# Nanobody variants against the SurA PpiC domain

The target is the PpiC domain of the chaperone SurA from Methylococcus capsulatus. Its site combines hydrophobic and aromatic side chains with exposed backbone and several charged residues.

Target sequence: LTKTHVRHILIRPNEVLSDEDAKNKLLALKTRIENGDDFAELARGHSDDKGSAIKGGDLGWVKPGALVPPFEEAMNALDENQLSDPVQTQFGWHLIQVLE

Starting nanobody: EVQLVESGGGLVQPGGSLRLSCAASGFTFSSYYMGWFRQAPGQEREFVAWISWDGSDTYYSDSAKGRFTISRDNAKNTVYLQMNSLKPEDTGVYFCAKSRTPLAVNSDEISWGQGTQVTVSS

Folding the sequences together gives this model.
């Protein structure tokens, strides 16, 4: 039973924030993290997944098959500490990072 | 002990309506997404709807959009599913669910109720 420790930031498009806007916002956050900003602080300030946002985007340890397929596929392609490109699910756009 | 108890299922004609309720106990209700999944005989359990802990965000499957409305009452620890314009394809067991995230799709990340049967038949 192999589990993955993962965190994410969700940006949900709406009437004034298009899919492209949500994707670009995540690209900007990714650049900030790559330049030294703290992922967890950015998740608290920006993530629309309120349950994980208060925990810095942390989803905890997840077993295979636990999450929606597009998210899990992207998660499984990441190396430890690697940030994903923006990933679309039925819930919006995600920036994903595997922690171990 | 976490408990999720569904009610409100039944037999209804096509085009009819039902309102499902789920009474929750054993956890801090206002800290979780609440939702509904359904399972037809011989099929995998499928997502119907999620609602955020304060009700500000809702998510629906394509089959539910425009016909079903999820709501919650945090003072009563209860989540509801109003189902309108019911079709035979909506027949199945409807399960109340709780999760920390709308991303979850299996039982290790979701707590489930026992389900309530909905049958839509002419």

All structures and outcomes here are computed predictions, not measurements. Numbering is sequential along each chain, and residues belong to the binder unless marked as the target's. Each variant is built on the running best, initially the starting nanobody.

## CDR3 and its CDR2 neighbours

L103G+N106V changes two CDR3 residues. L103 rests against target F71, F91 and H94 and shares a backbone hydrogen bond with target V68, while N106 grazes target G65 and A66. The variant is predicted to bind less strongly. No reliable pose emerges, plausibly because glycine leaves the space among those rings empty.

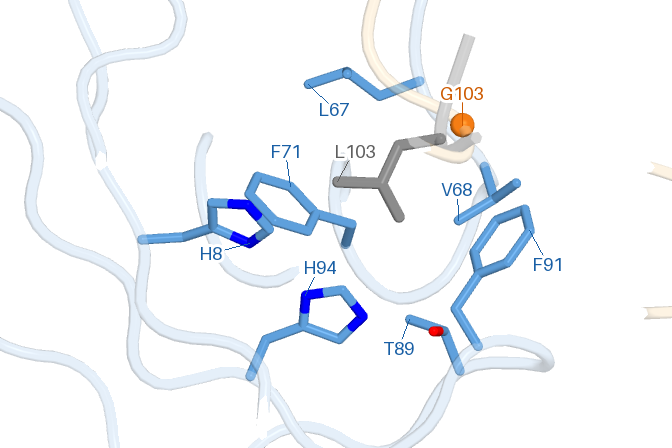
L103G near target F71, F91 and H94, with the old side chain gray, the new residue orange and the target blue. Dashes in these pictures mark polar contacts in a single prediction; the discussion ignores those that don't recur across predictions.

In D57G+V105I, the CDR2 aspartate being replaced forms a salt bridge with target R12. In CDR3, V105 hydrogen-bonds backbone to backbone with target A66 and lies against target L67 and V68. The complex is expected to form about as readily, so the running best stays. I105 keeps valine's contacts. The salt bridge and T58's backbone bond to target R12 disappear, but a new hydrogen bond from T101 to target D49 may compensate.

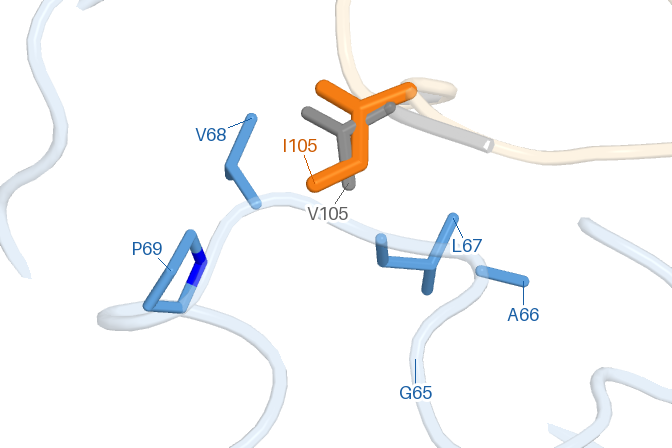
V105I beside target A66, L67 and V68.

D57S+L103N replaces both the salt-bridge partner of target R12 and the leucine among the target's rings. The variant is expected to fall far short of the running best, and its placement is uncertain. Since the previous variant tolerates losing D57, the likelier cause is asparagine, whose polar amide is costly to bury.

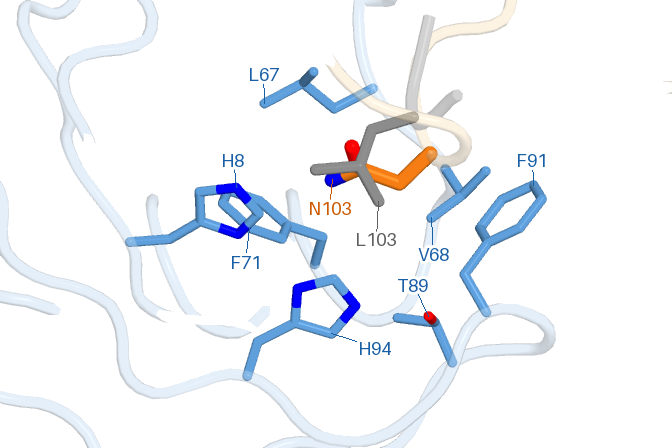
L103N among target F71, F91 and H94.

L103G+A104S removes the same leucine side chain and adds a hydroxyl to A104, which brushes target A66 and L67. The pair appears to impair predicted binding severely. There is no dependable pose to explain why it fares worse than L103G+N106V, though lost hydrophobic packing probably affects both.

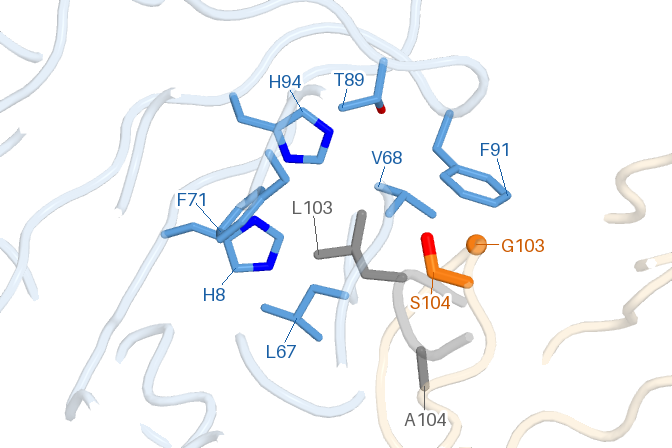
L103G+A104S laid onto the earlier design's pose, with target L67, V68 and F91.

R100L+L103G again strips the leucine from the target's rings, and also replaces CDR3's R100, which sits near the like-charged target K55. In the prediction it underperforms the running best. Its binding geometry is unresolved, and any relief of repulsion seems too small to offset glycine at 103.

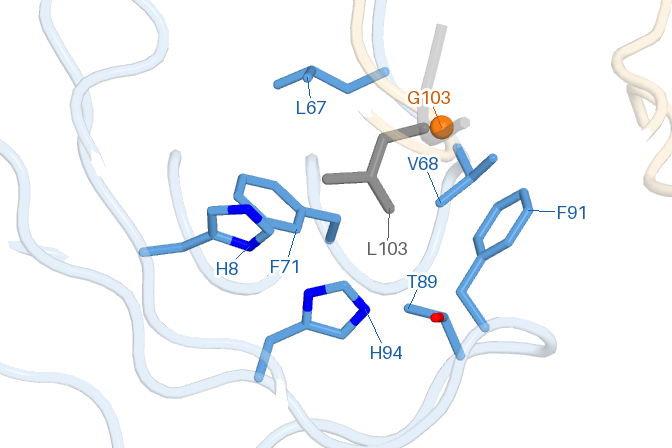
L103G with target V68, F71, F91 and H94.

## Contacts across the three CDRs

Y33E+R100P alters a CDR1 tyrosine that skims target D49, K50 and G51, along with the arginine near target K55. Modelled binding is weaker, with no trustworthy pose. Glutamate might be repelled by target D49, or proline might distort CDR3.

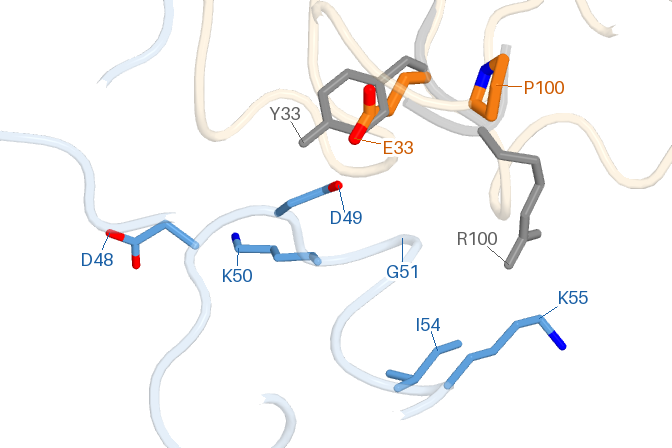
Y33E+R100P laid onto the earlier design's pose, near target D49, K50 and K55.

W50L+W53S shrinks two CDR2 tryptophans: W50 leans on target F91, and W53 covers target K50 and G51. The complex is predicted to form less readily. The new contacts are uncertain, but giving up two broad rings at once probably sacrifices buried surface.

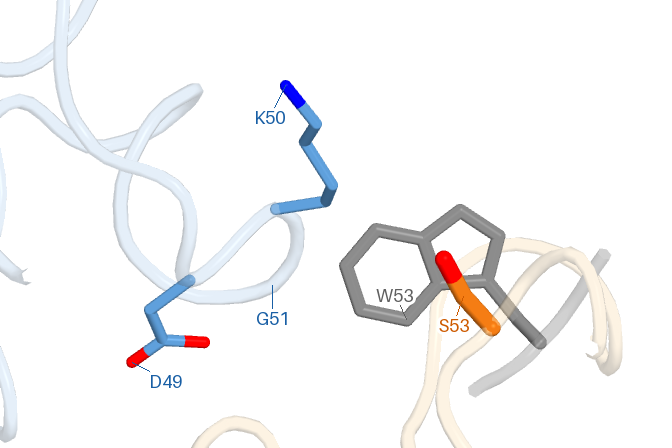
W53S beside target D49, K50 and G51.

T58A+Y59G lies further along CDR2, where T58's backbone hydrogen-bonds to target R12 and Y59 rests against target R12 and F91. The variant is expected to fall short of the running best and cannot be placed reliably. Alanine could still make a backbone bond, so the missing ring is the more plausible cause.

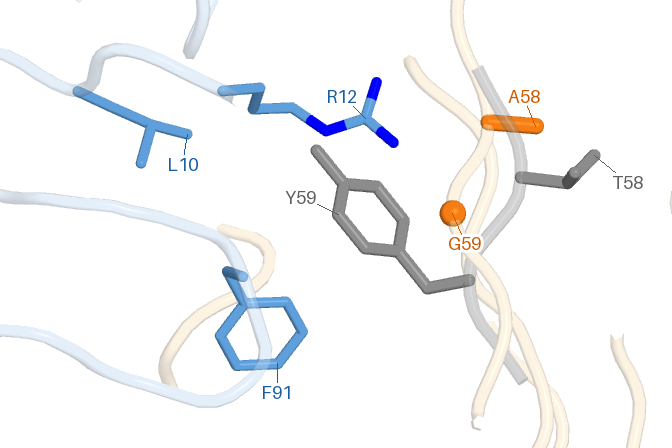
T58A+Y59G near target L10, R12 and F91.

P102T+D108K returns to CDR3, where P102 lightly touches target D49 and F91, and D108 forms a salt bridge with target K63. The pair appears to impair modelled binding, leaving no clear pose. Lysine would turn attraction into repulsion, and losing proline may loosen the loop.

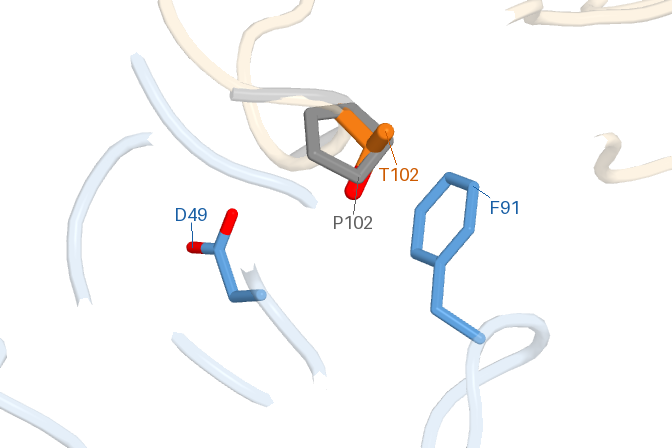
P102T beside target D49 and F91.

T58D+Y59K puts charges at the two CDR2 positions that meet target R12, the second of which also contacts target F91. Its predicted standing is below the running best. No firm pose is available, but lysine would bring a positive charge toward that arginine while removing a flat packing surface.

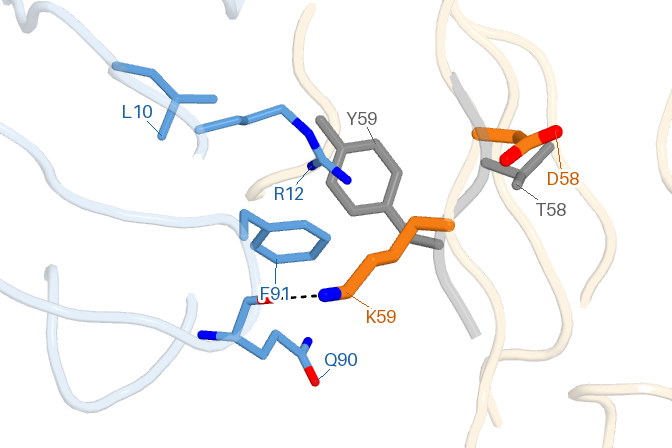
T58D+Y59K with target R12, Q90 and F91.

W53V+L103W shrinks the residue over target K50 and G51 and enlarges the one against target F71, F91 and H94. The variant is predicted to bind less strongly, and its orientation is uncertain. Tryptophan may be too bulky for leucine's space, although W53V could also contribute.

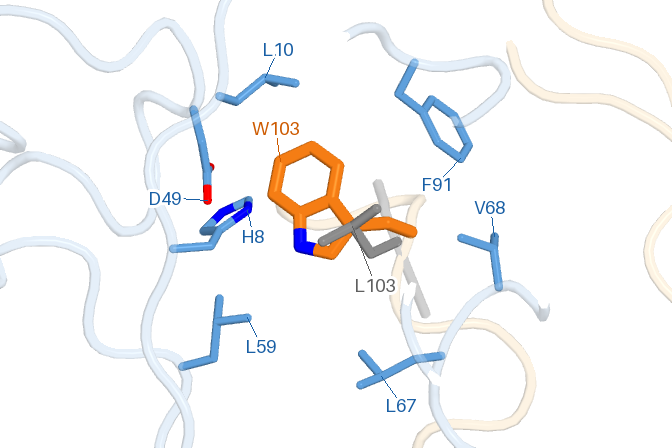
L103W among target H8, L59, L67 and F91.

Y33H+E109F changes two peripheral residues: Y33 at the edge of target D49, K50 and G51, and CDR3's E109, which just reaches target W61. The complex is expected to form far less readily. No convincing pose results, and such faint original contacts do not explain so large a loss.

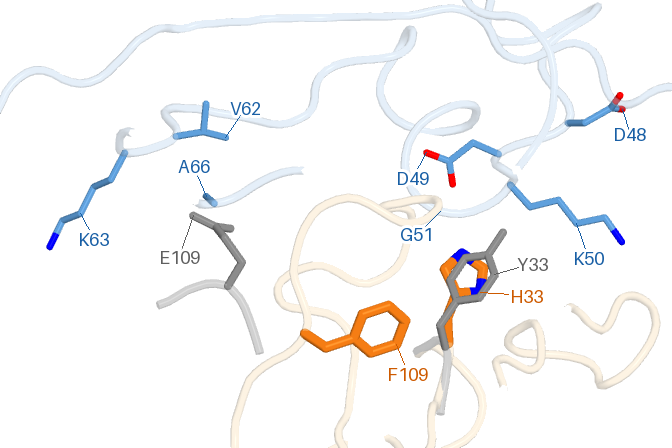
Y33H+E109F laid onto the earlier design's pose, with target D49, K50 and K63.

## Around target R12, K55 and F91

Y59W+N106S enlarges the ring against target R12 and F91 and shortens the residue grazing target G65 and A66. The variant is expected to surpass the running best, and both replacements are carried forward. W59 and S106 keep their predecessors' partners, while R100 gains a hydrogen bond to the backbone of target L59. The broader indole may cover the target's arginine and phenylalanine better, though the pair's effects are not separated.

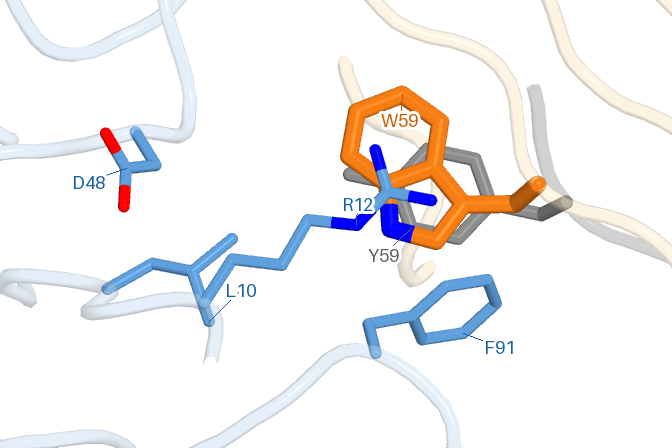
Y59W beside target L10, R12 and F91.

W53L+R100E replaces the tryptophan now lying against target K50, G51 and I54, and the arginine bonded to the backbone of target L59. The pair appears to improve predicted binding, and this variant becomes the running best. L53 packs only against target G51, E100 forms a salt bridge with target K55, and W59 gains a hydrogen bond to the backbone of target F91. Giving the lysine an opposite charge is a likely reason, although W53L may share the credit.

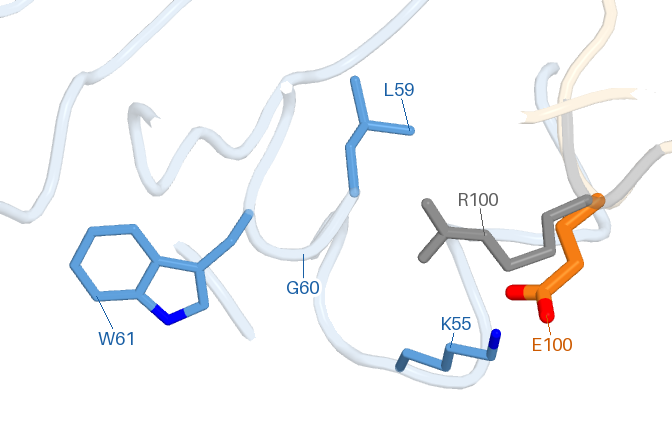
R100E near target K55, L59 and W61.

W59S+A104W takes the indole away from target R12 and F91 and adds one where alanine brushes target A66 and L67. In the prediction it underperforms the running best by a wide margin, with no settled pose. Serine probably cannot replace the ring's packing, and tryptophan may crowd the target's loop.

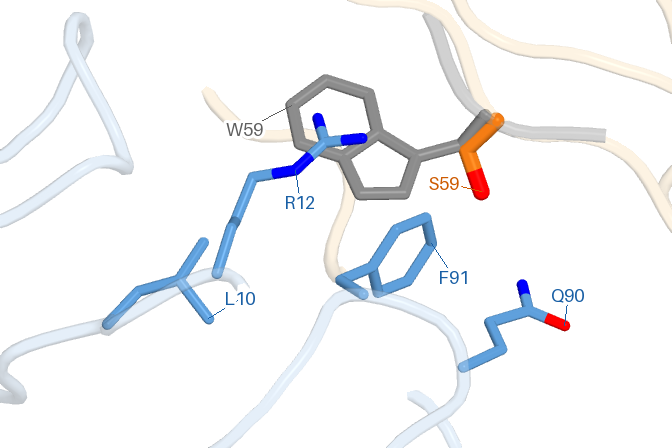
W59S with target R12, Q90 and F91.

W50V+L103Q changes two residues that touch target F91, with L103 also meeting target F71 and H94. The variant is predicted to bind far less strongly. Both new residues keep those partners, and Q103 retains the backbone bond to target V68 while adding a hydrogen bond to target H8. That bond may not repay the cost of burying an amide, and valine offers less surface than tryptophan.

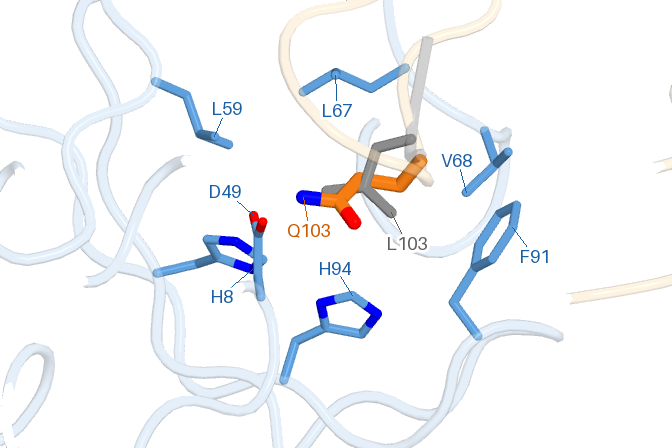
L103Q among target H8, V68, F91 and H94.

S52A+W59Y alters a CDR2 serine with no lasting target contact and restores tyrosine where W59 meets target R12 and F91. The complex is expected to form less readily. A52 likewise makes no steady contact, while Y59 keeps the packing partners but lacks the hydrogen bond to the backbone of target F91. That loss may explain the decline.

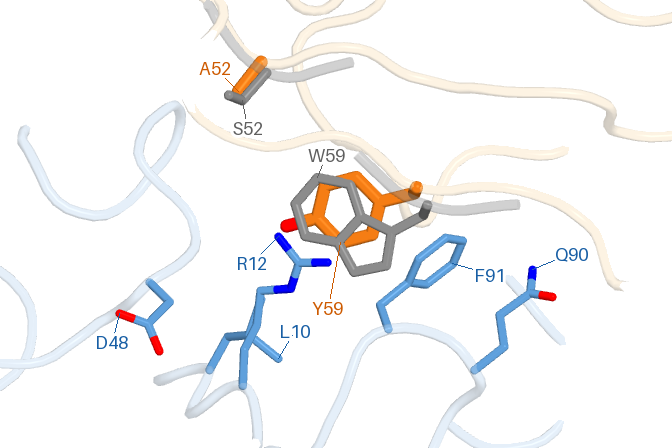
S52A+W59Y near target R12, D48 and F91.

W59Y+S106N restores two starting residues, replacing the indole against target R12 and F91 and the serine skimming target G65 and A66. The variant is expected to fall short of the running best. N106 now rests on target A66 and bonds to it backbone to backbone, but Y59 again lacks the bond to target F91. Two declines sharing W59Y suggest that tryptophan suits this position better.

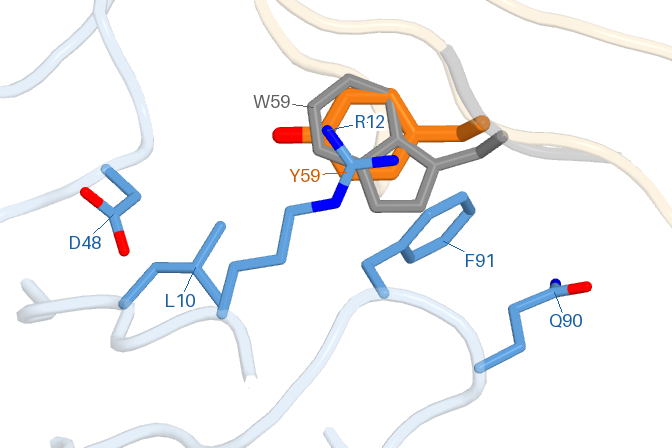
W59Y beside target R12, Q90 and F91.

## The whole interface

The best design overall carries W53L+Y59W+R100E+N106S. It is predicted to bind far better than the start, with moderate confidence in the modelled interface.

Final sequence: EVQLVESGGGLVQPGGSLRLSCAASGFTFSSYYMGWFRQAPGQEREFVAWISLDGSDTWYSDSAKGRFTISRDNAKNTVYLQMNSLKPEDTGVYFCAKSETPLAVSSDEISWGQGTQVTVSS

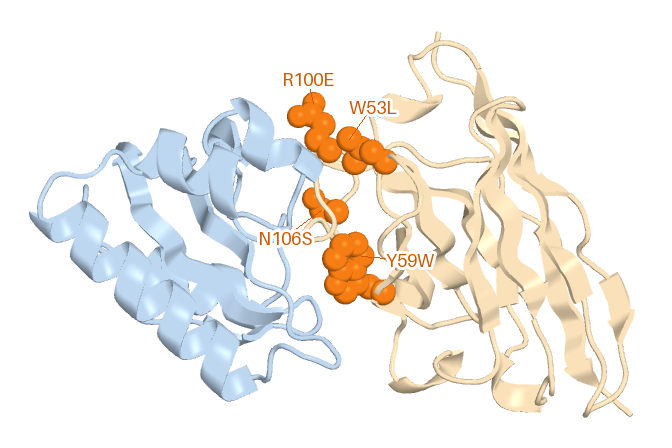
The final complex, with the target pale blue, the binder pale orange and side chains that differ from the start as orange spheres.

Because replacements come in pairs, preferences at single positions are inferences. The predictions favor a medium-sized hydrophobic residue, leucine, at 103 against target F71, F91 and H94, with the backbones of 103 and 105 bonded to target V68 and A66. Valine or isoleucine appears to fit at 105. They also favor aromatic residues around target F91: framework F47, W50 and particularly tryptophan at 59. Leucine suffices at 53.

Around this core, the predictions favor acids facing the target's bases: E100 with target K55, D108 with target K63 and, less critically, D57 with target R12. Y33, which hydrogen-bonds to target D49 and the backbone of target K50 in the final model, seems worth keeping. They disfavor glycine, polar amides or tryptophan at 103, small or positively charged residues at 59, and positive charges facing the target's lysines.